A minibinder against a MerR family regulator

The target is a MerR family transcriptional regulator from Actinomycetes, possibly just one domain of it: MRIGALSRETGVSPRLLRYYEEQGLLTSFREEGGHRRYGQDAPVVVRRIRTLLAAGLPTKVIRDVLPCASGSGEVLDACTLGHLRDRLAALEQQLTEIRTARDSLAALVAATEHAEQTAPLAGAA

We start from this 67-residue minibinder: NNLTPKQKEKQKYRYMGIIFEMLMKAGFSVDTALAVLDRFGDEYDARDEPMTEAEARQYAQNFIDAN

In silico complex, binder last:
Amino acid sequence: MRIGALSRETGVSPRLLRYYEEQGLLTSFREEGGHRRYGQDAPVVVRRIRTLLAAGLPTKVIRDVLPCASGSGEVLDACTLGHLRDRLAALEQQLTEIRTARDSLAALVAATEHAEQTAPLAGAA
Amino acid sequence: NNLTPKQKEKQKYRYMGIIFEMLMKAGFSVDTALAVLDRFGDEYDARDEPMTEAEARQYAQNFIDAN
């Protein structure tokens, strides 16, 4: 289909469709006459891109999960669930590491403050 | 700068990527960020001279500062 038809089917402007293409999320090809064309599955891909963006996924993560996504644009299939769970687990691991670092620093601050409060008076000797 | 039409088109979408990242880091919703990209495209296309990357970044920062 031509970009105008894809835009009408999805409600996404032609400019944003070309943006998705430039980001590597949507693929086009040239037909006789040099016009840009999109496959029959392009409306599903566009809806899927939108769903993943709305879920807060970075563009580079979306590139990784799109090859296994199928079905309707509003419901992700079981293939995408594995990728989403992997991303969530990675984020939870990062949060644990950050919390551990924060807790270690907080303990050092508290210990340093306590030592300052209990230090011997200068010149007592 | 005598960019071909194809080079201008690529530059526009590259700048849109920069703007999108800036808006997401600033905490705007995806819907807001995408709407700003469309408006940026109109601004880019209306210019007589090639836009610099610094100007594109300033466009995003002006939106951030105003909202």

The site on the target is mostly helical. It offers three arginines, R15, R18 and R50, and a hydrophobic surface made of L16, Y19, Y20, L53 and A54, along with E22, Q23 and the loop residues V12 and S13. The binder meets it with two helices, the first supplying E9, K12, Y13, M16 and F20, and the second V30, D31, L34, L37, D38, D42 and D45.

All the structures here are computed, and every verdict on binding comes from a prediction of the interface, with nothing measured. Each candidate makes one or two swaps in the parent, the best design so far, and is compared with it.

Candidate 1. We begin with D42→N, in the binder's second helix, where the aspartate forms a salt bridge with target R15. The swap is predicted to be harmless, though no gain, and the parent stays. Asparagine hydrogen-bonds to the same arginine. The charge is probably dispensable because binder D38 and D45 also pair with R15.

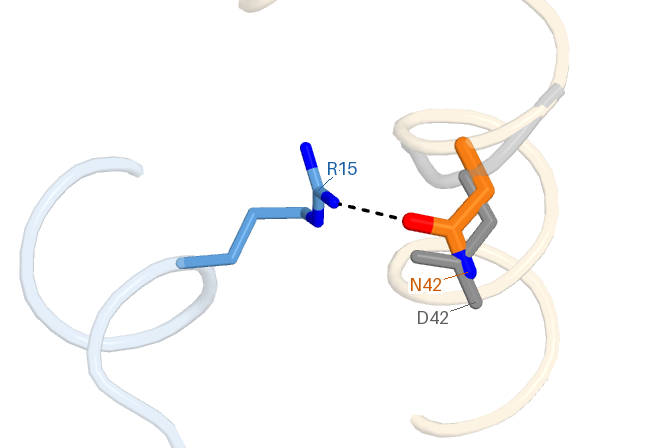
Binder D42→N beside target R15, with the old side chain in gray, the new one in orange and target residues in blue. In every panel, a dashed line is a polar contact in that particular model; some don't hold up in repeat predictions, and the text doesn't count them.

Candidate 2. On the same helix, L34→K replaces a leucine that rests against target L16 and R50. This is predicted to be very harmful. The binder no longer has a reliable placement, so we cannot read off new contacts. A likely cause is the positive charge arriving next to R50.

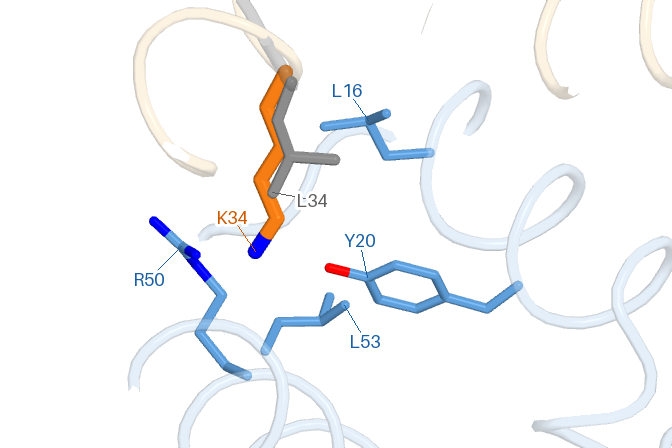
Binder L34→K, overlaid on the parent's pose, with target L16, Y20, R50 and L53.

Candidate 3. Now take that leucine, with its contacts to target L16 and R50, and make L34→M. The prediction is neutral, and we keep the leucine. Methionine holds on to target L16 and touches Y20 in place of R50, apparently an even trade between similar hydrophobic side chains.

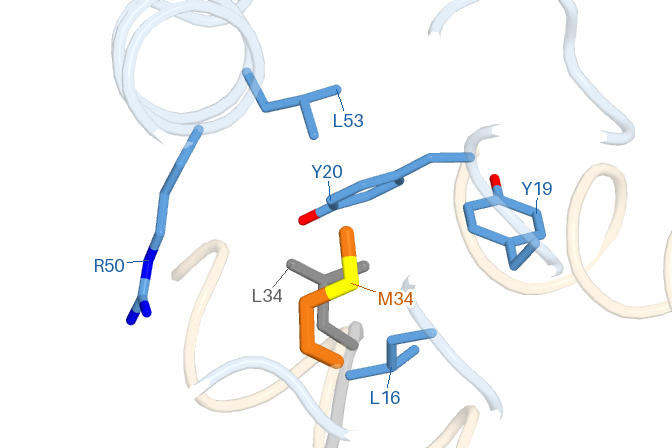
Binder L34→M among target L16, Y19, Y20, R50 and L53.

Candidate 4. Next comes D38→K. This second-helix aspartate hydrogen-bonds to target S13, makes both a salt bridge and a backbone hydrogen bond with R15, and leans on L16. Lysine is predicted to do great harm, and no dependable pose emerges. Reversing the charge presumably turns attraction to R15 into repulsion.

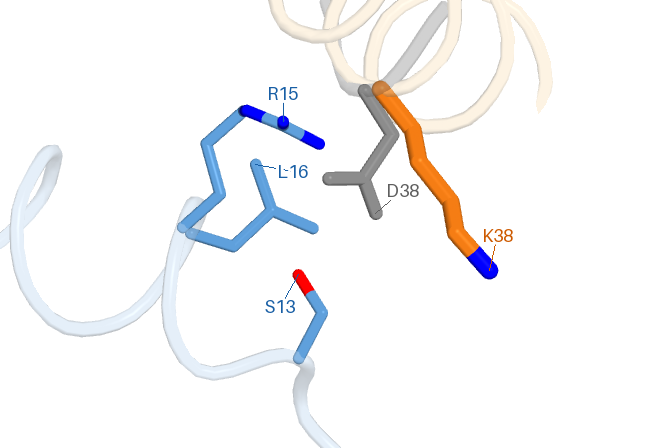
Binder D38→K, overlaid on the parent's pose, with target S13, R15 and L16.

Candidate 5. D38→M puts an uncharged side chain at the same junction of target S13, R15 and L16. It too is predicted to be very harmful, with the binder's position left uncertain. So repulsion cannot be the whole story, and the aspartate's own polar bonds seem to be needed.

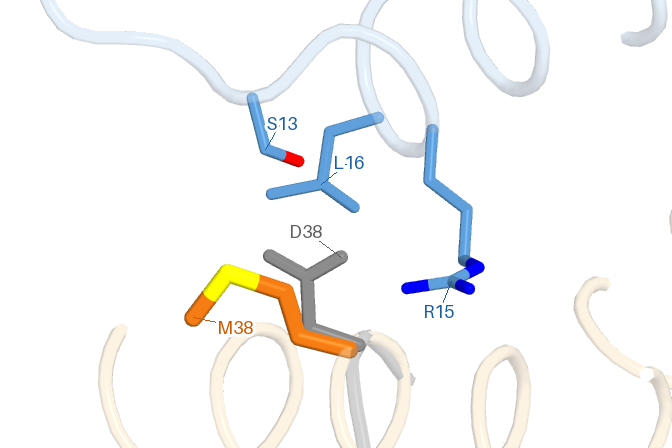
Binder D38→M, overlaid on the parent's pose, with target S13, R15 and L16.

Candidate 6. Back at the leucine against target L16 and R50, we have L34→E. The swap is predicted to be helpful, and this becomes the parent. Glutamate still packs against target L16, while adding a hydrogen bond to Y20 and a salt bridge to R50. Its carbon stem seems to do the leucine's job while its tip finds polar partners.

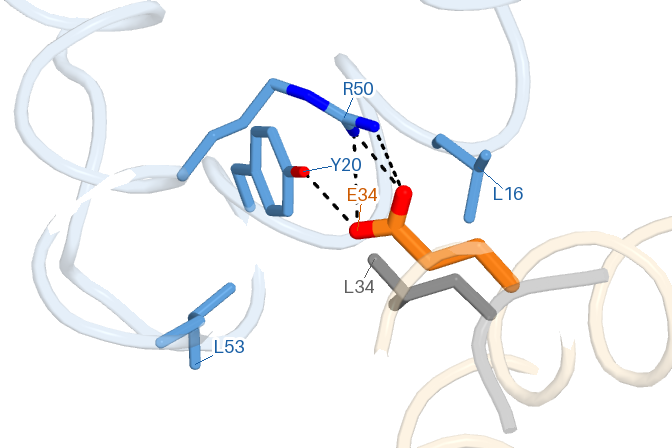
Binder L34→E among target L16, Y20, R50 and L53.

Candidate 7. D42→Q changes the aspartate paired with target R15 to a longer, neutral residue. We get a harmless swap by prediction, and no new parent. Glutamine simply lies against the arginine, which again suggests that this salt bridge adds little.

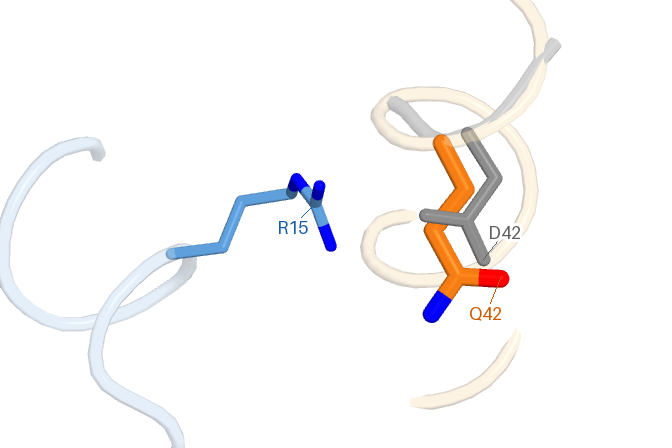
Binder D42→Q beside target R15.

Candidate 8. Here are two swaps together, Y13→V and E34→S. The first-helix tyrosine covers target R18, Y19 and E22 and has a backbone hydrogen bond with Q23, while the glutamate engages target L16, Y20 and R50. The pair is predicted to be very harmful. Valine keeps only Y19 and E22, and serine hardly reaches L16 and R50. Binder D38 also loses its backbone bond with target R15 and its packing on L16. Both new residues may be too short, but we cannot divide the blame.

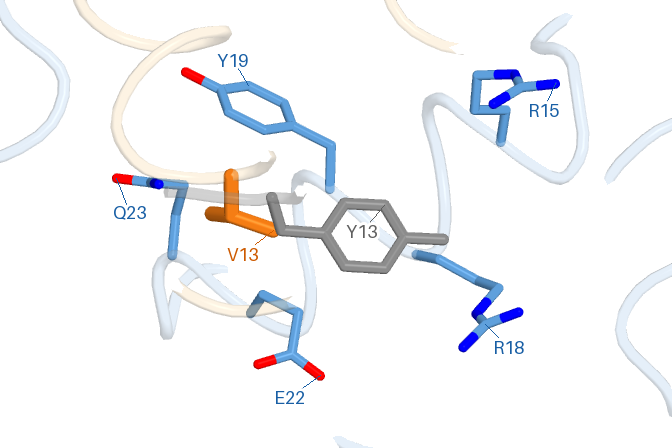
Binder Y13→V with target R15, R18, Y19, E22 and Q23.

Candidate 9. This one combines F20→W, at a first-helix phenylalanine touching target L53, with D38→L, at the aspartate bonded to target S13 and R15. The predicted harm is large. Tryptophan reaches target Y19 as well as L53. Leucine packs against target R15 and L16 and keeps the backbone bond, but the salt bridge and the S13 bond vanish, as does binder Y13's bond with target Q23. The earlier swaps of D38 make leucine the likelier culprit, though tryptophan is untested alone.

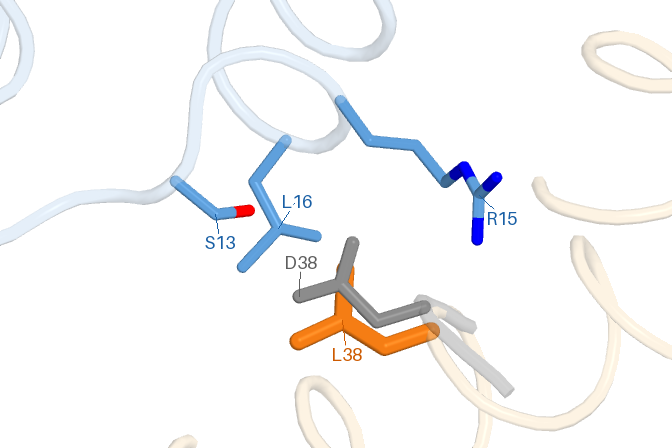
Binder D38→L with target S13, R15 and L16.

Candidate 10. Consider V30→Y with E34→L. The second-helix valine sits on target L53, and the glutamate contacts target L16, Y20 and R50. Together they are predicted to be strongly harmful. Tyrosine touches target A54 instead of L53, leucine retains only L16, and binder Y13's bond with target Q23 is lost. Undoing candidate 6 probably explains part of the drop, and the ring may also be too bulky here.

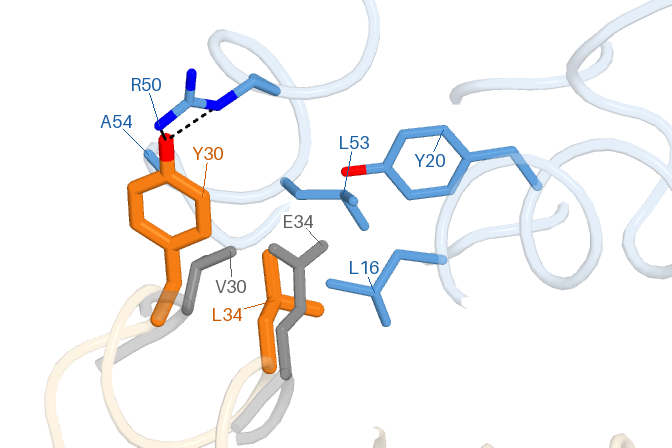
Binder V30→Y and E34→L with target L16, Y20, R50, L53 and A54.

Candidate 11. G17→S adds a side chain in the first helix, where glycine only grazes target Y19 and Q23. It is predicted to be harmless, and the parent is unchanged. Serine packs against Y19, while binder Y13 gives up its bond with target Q23. There seems to be room here, but little to gain.

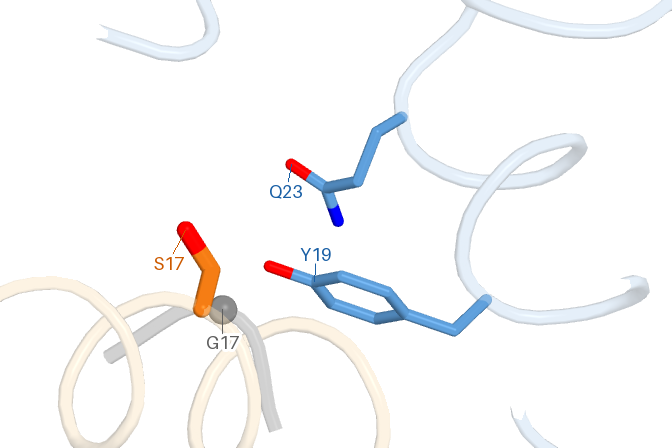
Binder G17→S near target Y19 and Q23.

Candidate 12. With D42→Y, an aromatic ring replaces the acid paired with target R15. The prediction shows neither help nor harm, so aspartate stays. Tyrosine makes only glancing contact with the arginine, as we might expect at a forgiving edge of the interface.

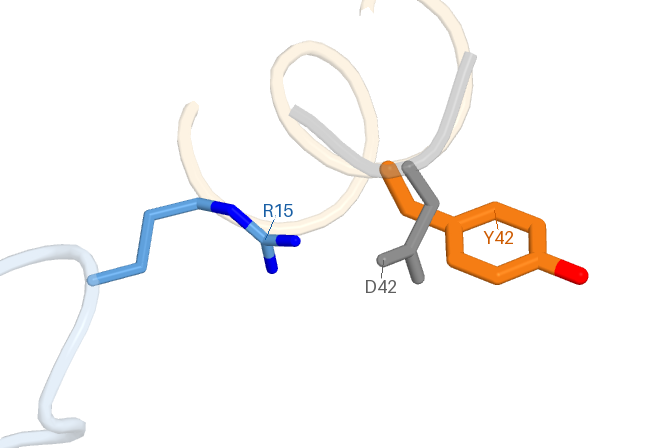
Binder D42→Y beside target R15.

Candidate 13. Early in the second helix, D31→P replaces an aspartate that forms a salt bridge with target R50. Proline is predicted to be helpful, and we carry it forward. It scarcely touches R50, although binder D38 now also packs against target R15. The contacts do not really explain the gain. Proline often suits the first turn of a helix and may steady this one, while binder E34 still supplies a partner for R50.

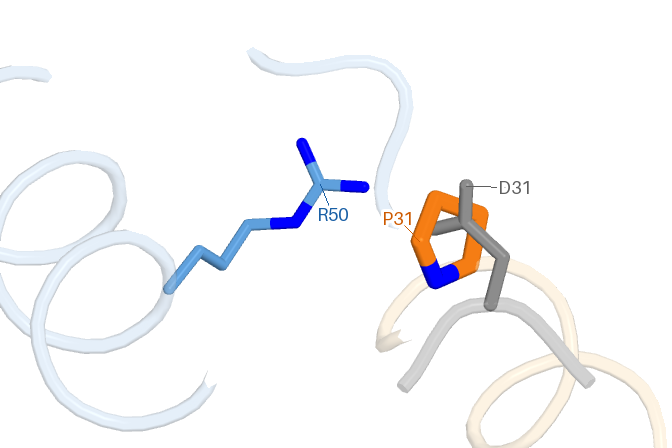
Binder D31→P beside target R50.

Candidate 14. D38→E lengthens the acid at target S13, R15 and L16 by one carbon. Even this is predicted to be harmful, though less drastically than the other swaps here. Glutamate keeps both hydrogen bonds and the salt bridge but loses target L16, and binder V30 comes off target A54. The extra length may shift the helix, so size appears to matter along with charge.

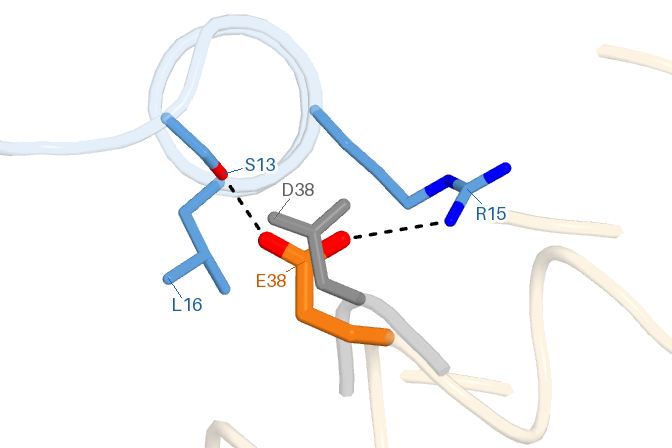
Binder D38→E with target S13, R15 and L16.

Candidate 15. Now we pair G17→D with D42→S. The glycine just brushes target Y19, and the aspartate has its salt bridge with target R15. The combination is predicted to be harmless, without displacing the parent. Binder D17 hydrogen-bonds to target Y19 and T59 and packs against Y19 and Q23, while serine has little contact with R15. The new bonds bring no net benefit, perhaps because they only repay the cost of taking water from a charged group.

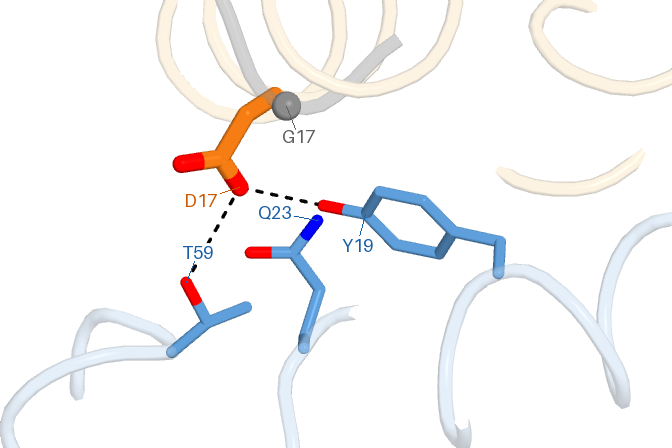
Binder G17→D with target Y19, Q23 and T59.

Candidate 16. In the first helix, K10→Y changes a lysine that lies just within reach of target E22. The swap is predicted to be very harmful. Tyrosine packs against E22, and binder D38 stops packing against target R15. These small changes hardly account for so large a drop, though losing a positive charge near E22 may contribute.

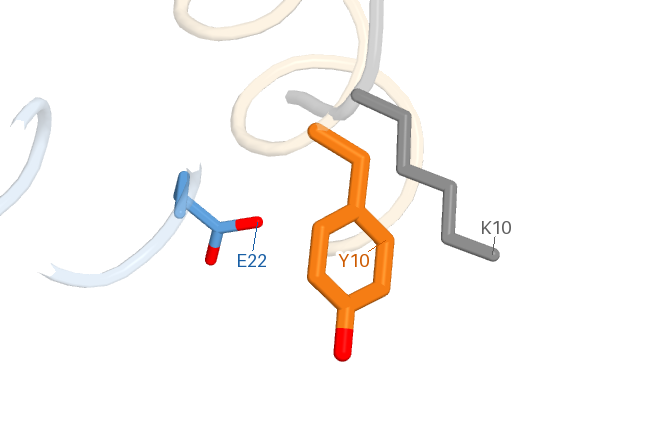
Binder K10→Y beside target E22.

Candidate 17. K10→R changes that same lysine near target E22, and comes with M16→Q, at a first-helix methionine lying across target R15 and Y19. Severe harm is predicted for the pair. Arginine finds no consistent partner and glutamine keeps only Y19, although binder E34 gains packing against target Y20. Losing methionine's hydrophobic cover is a plausible cause, but binder position 10 is sensitive too, so either swap could be responsible.

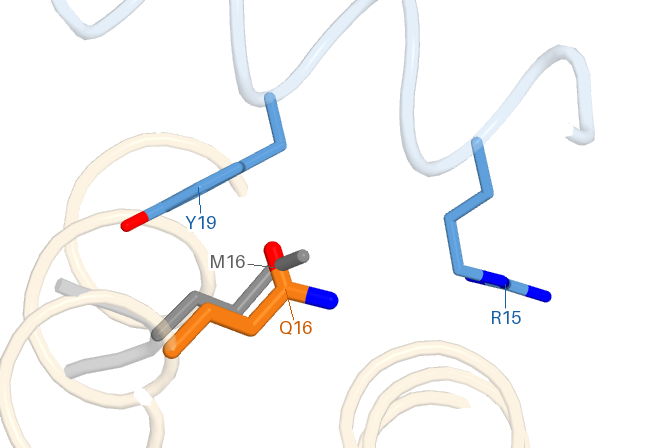
Binder M16→Q with target R15 and Y19.

Candidate 18. Take F20→Y together with E34→R. The phenylalanine rests on target L53, and the glutamate works with target L16, Y20 and R50. This candidate is predicted to be very harmful, and its pose is too uncertain to give contacts. Arginine facing target R50 recalls the lysine of candidate 2 and is the natural suspect, but we cannot separate it from the added hydroxyl.

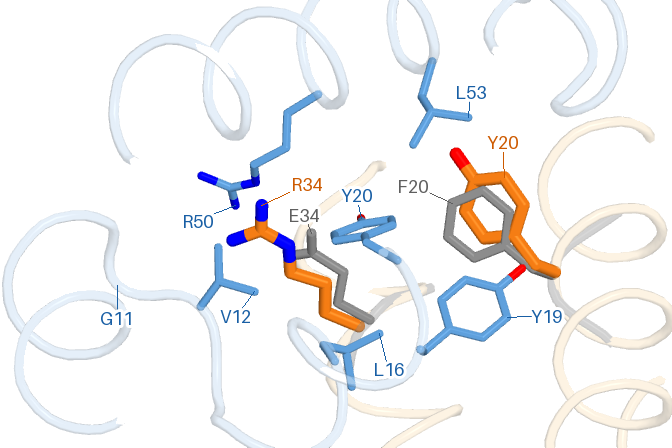
Binder E34→R and F20→Y, overlaid on the parent's pose, with target G11, V12, L16, Y19, Y20, R50 and L53.

Candidate 19. Here we have Y13→W and D45→E. The tyrosine spans target R18, Y19 and E22, with a backbone bond to Q23, and the second-helix aspartate pairs with target R15. The two are predicted to be helpful, giving us a new parent. Tryptophan covers the same three residues without the Q23 bond, and glutamate keeps the salt bridge. A broader ring or a longer reach to R15 could be the reason, but neither swap is tested alone.

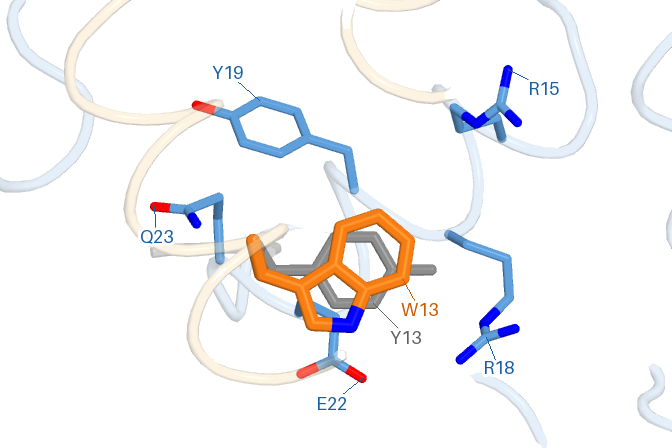
Binder Y13→W with target R15, R18, Y19, E22 and Q23.

That makes candidate 19 the best design overall. It carries Y13→W, D31→P, L34→E and D45→E, its interface is modelled with confidence, and it is predicted to bind far better than the starting design.

Its sequence is: NNLTPKQKEKQKWRYMGIIFEMLMKAGFSVPTAEAVLDRFGDEYEARDEPMTEAEARQYAQNFIDAN

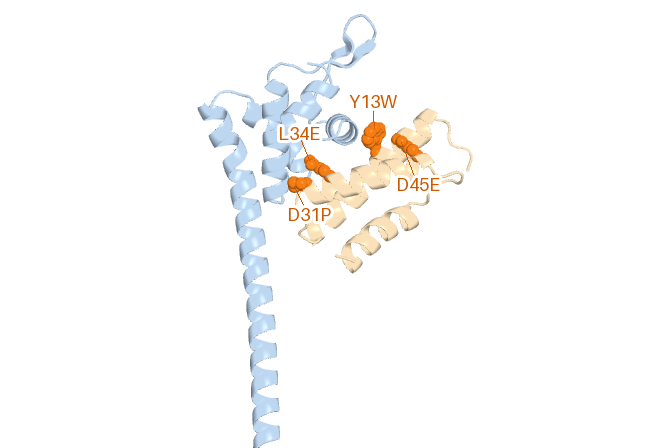
The final complex, with the target in pale blue, the binder in pale orange and the side chains that differ from the start as orange spheres.

So what does this target want? The predictions favor two well-placed acids on the binder's second helix. Position 38 needs aspartate, which fits target S13, R15 and L16 where even glutamate falls short. Position 34 does best with glutamate, which reaches target L16, Y20 and R50, although leucine and methionine are workable. Proline is favored at binder position 31.

On the first helix, the predictions favor a large aromatic at position 13, over target R18, Y19 and E22, with tryptophan and binder E45 supported only as a pair. The best design also keeps binder M16, F20, V30 and L37 on the target's hydrophobic surface, and binder E9 paired with target R18, though none of these is tested alone. Binder positions 17 and 42 accept every residue tried, without a predicted gain.

The predictions argue against a positive charge at binder position 34 or 38, against a hydrophobic residue at 38, and for leaving binder K10 alone. Shrinking binder positions 13 and 34 together also fares badly. Around this arginine-rich site, where an acid sits appears to matter more than how many salt bridges the binder makes.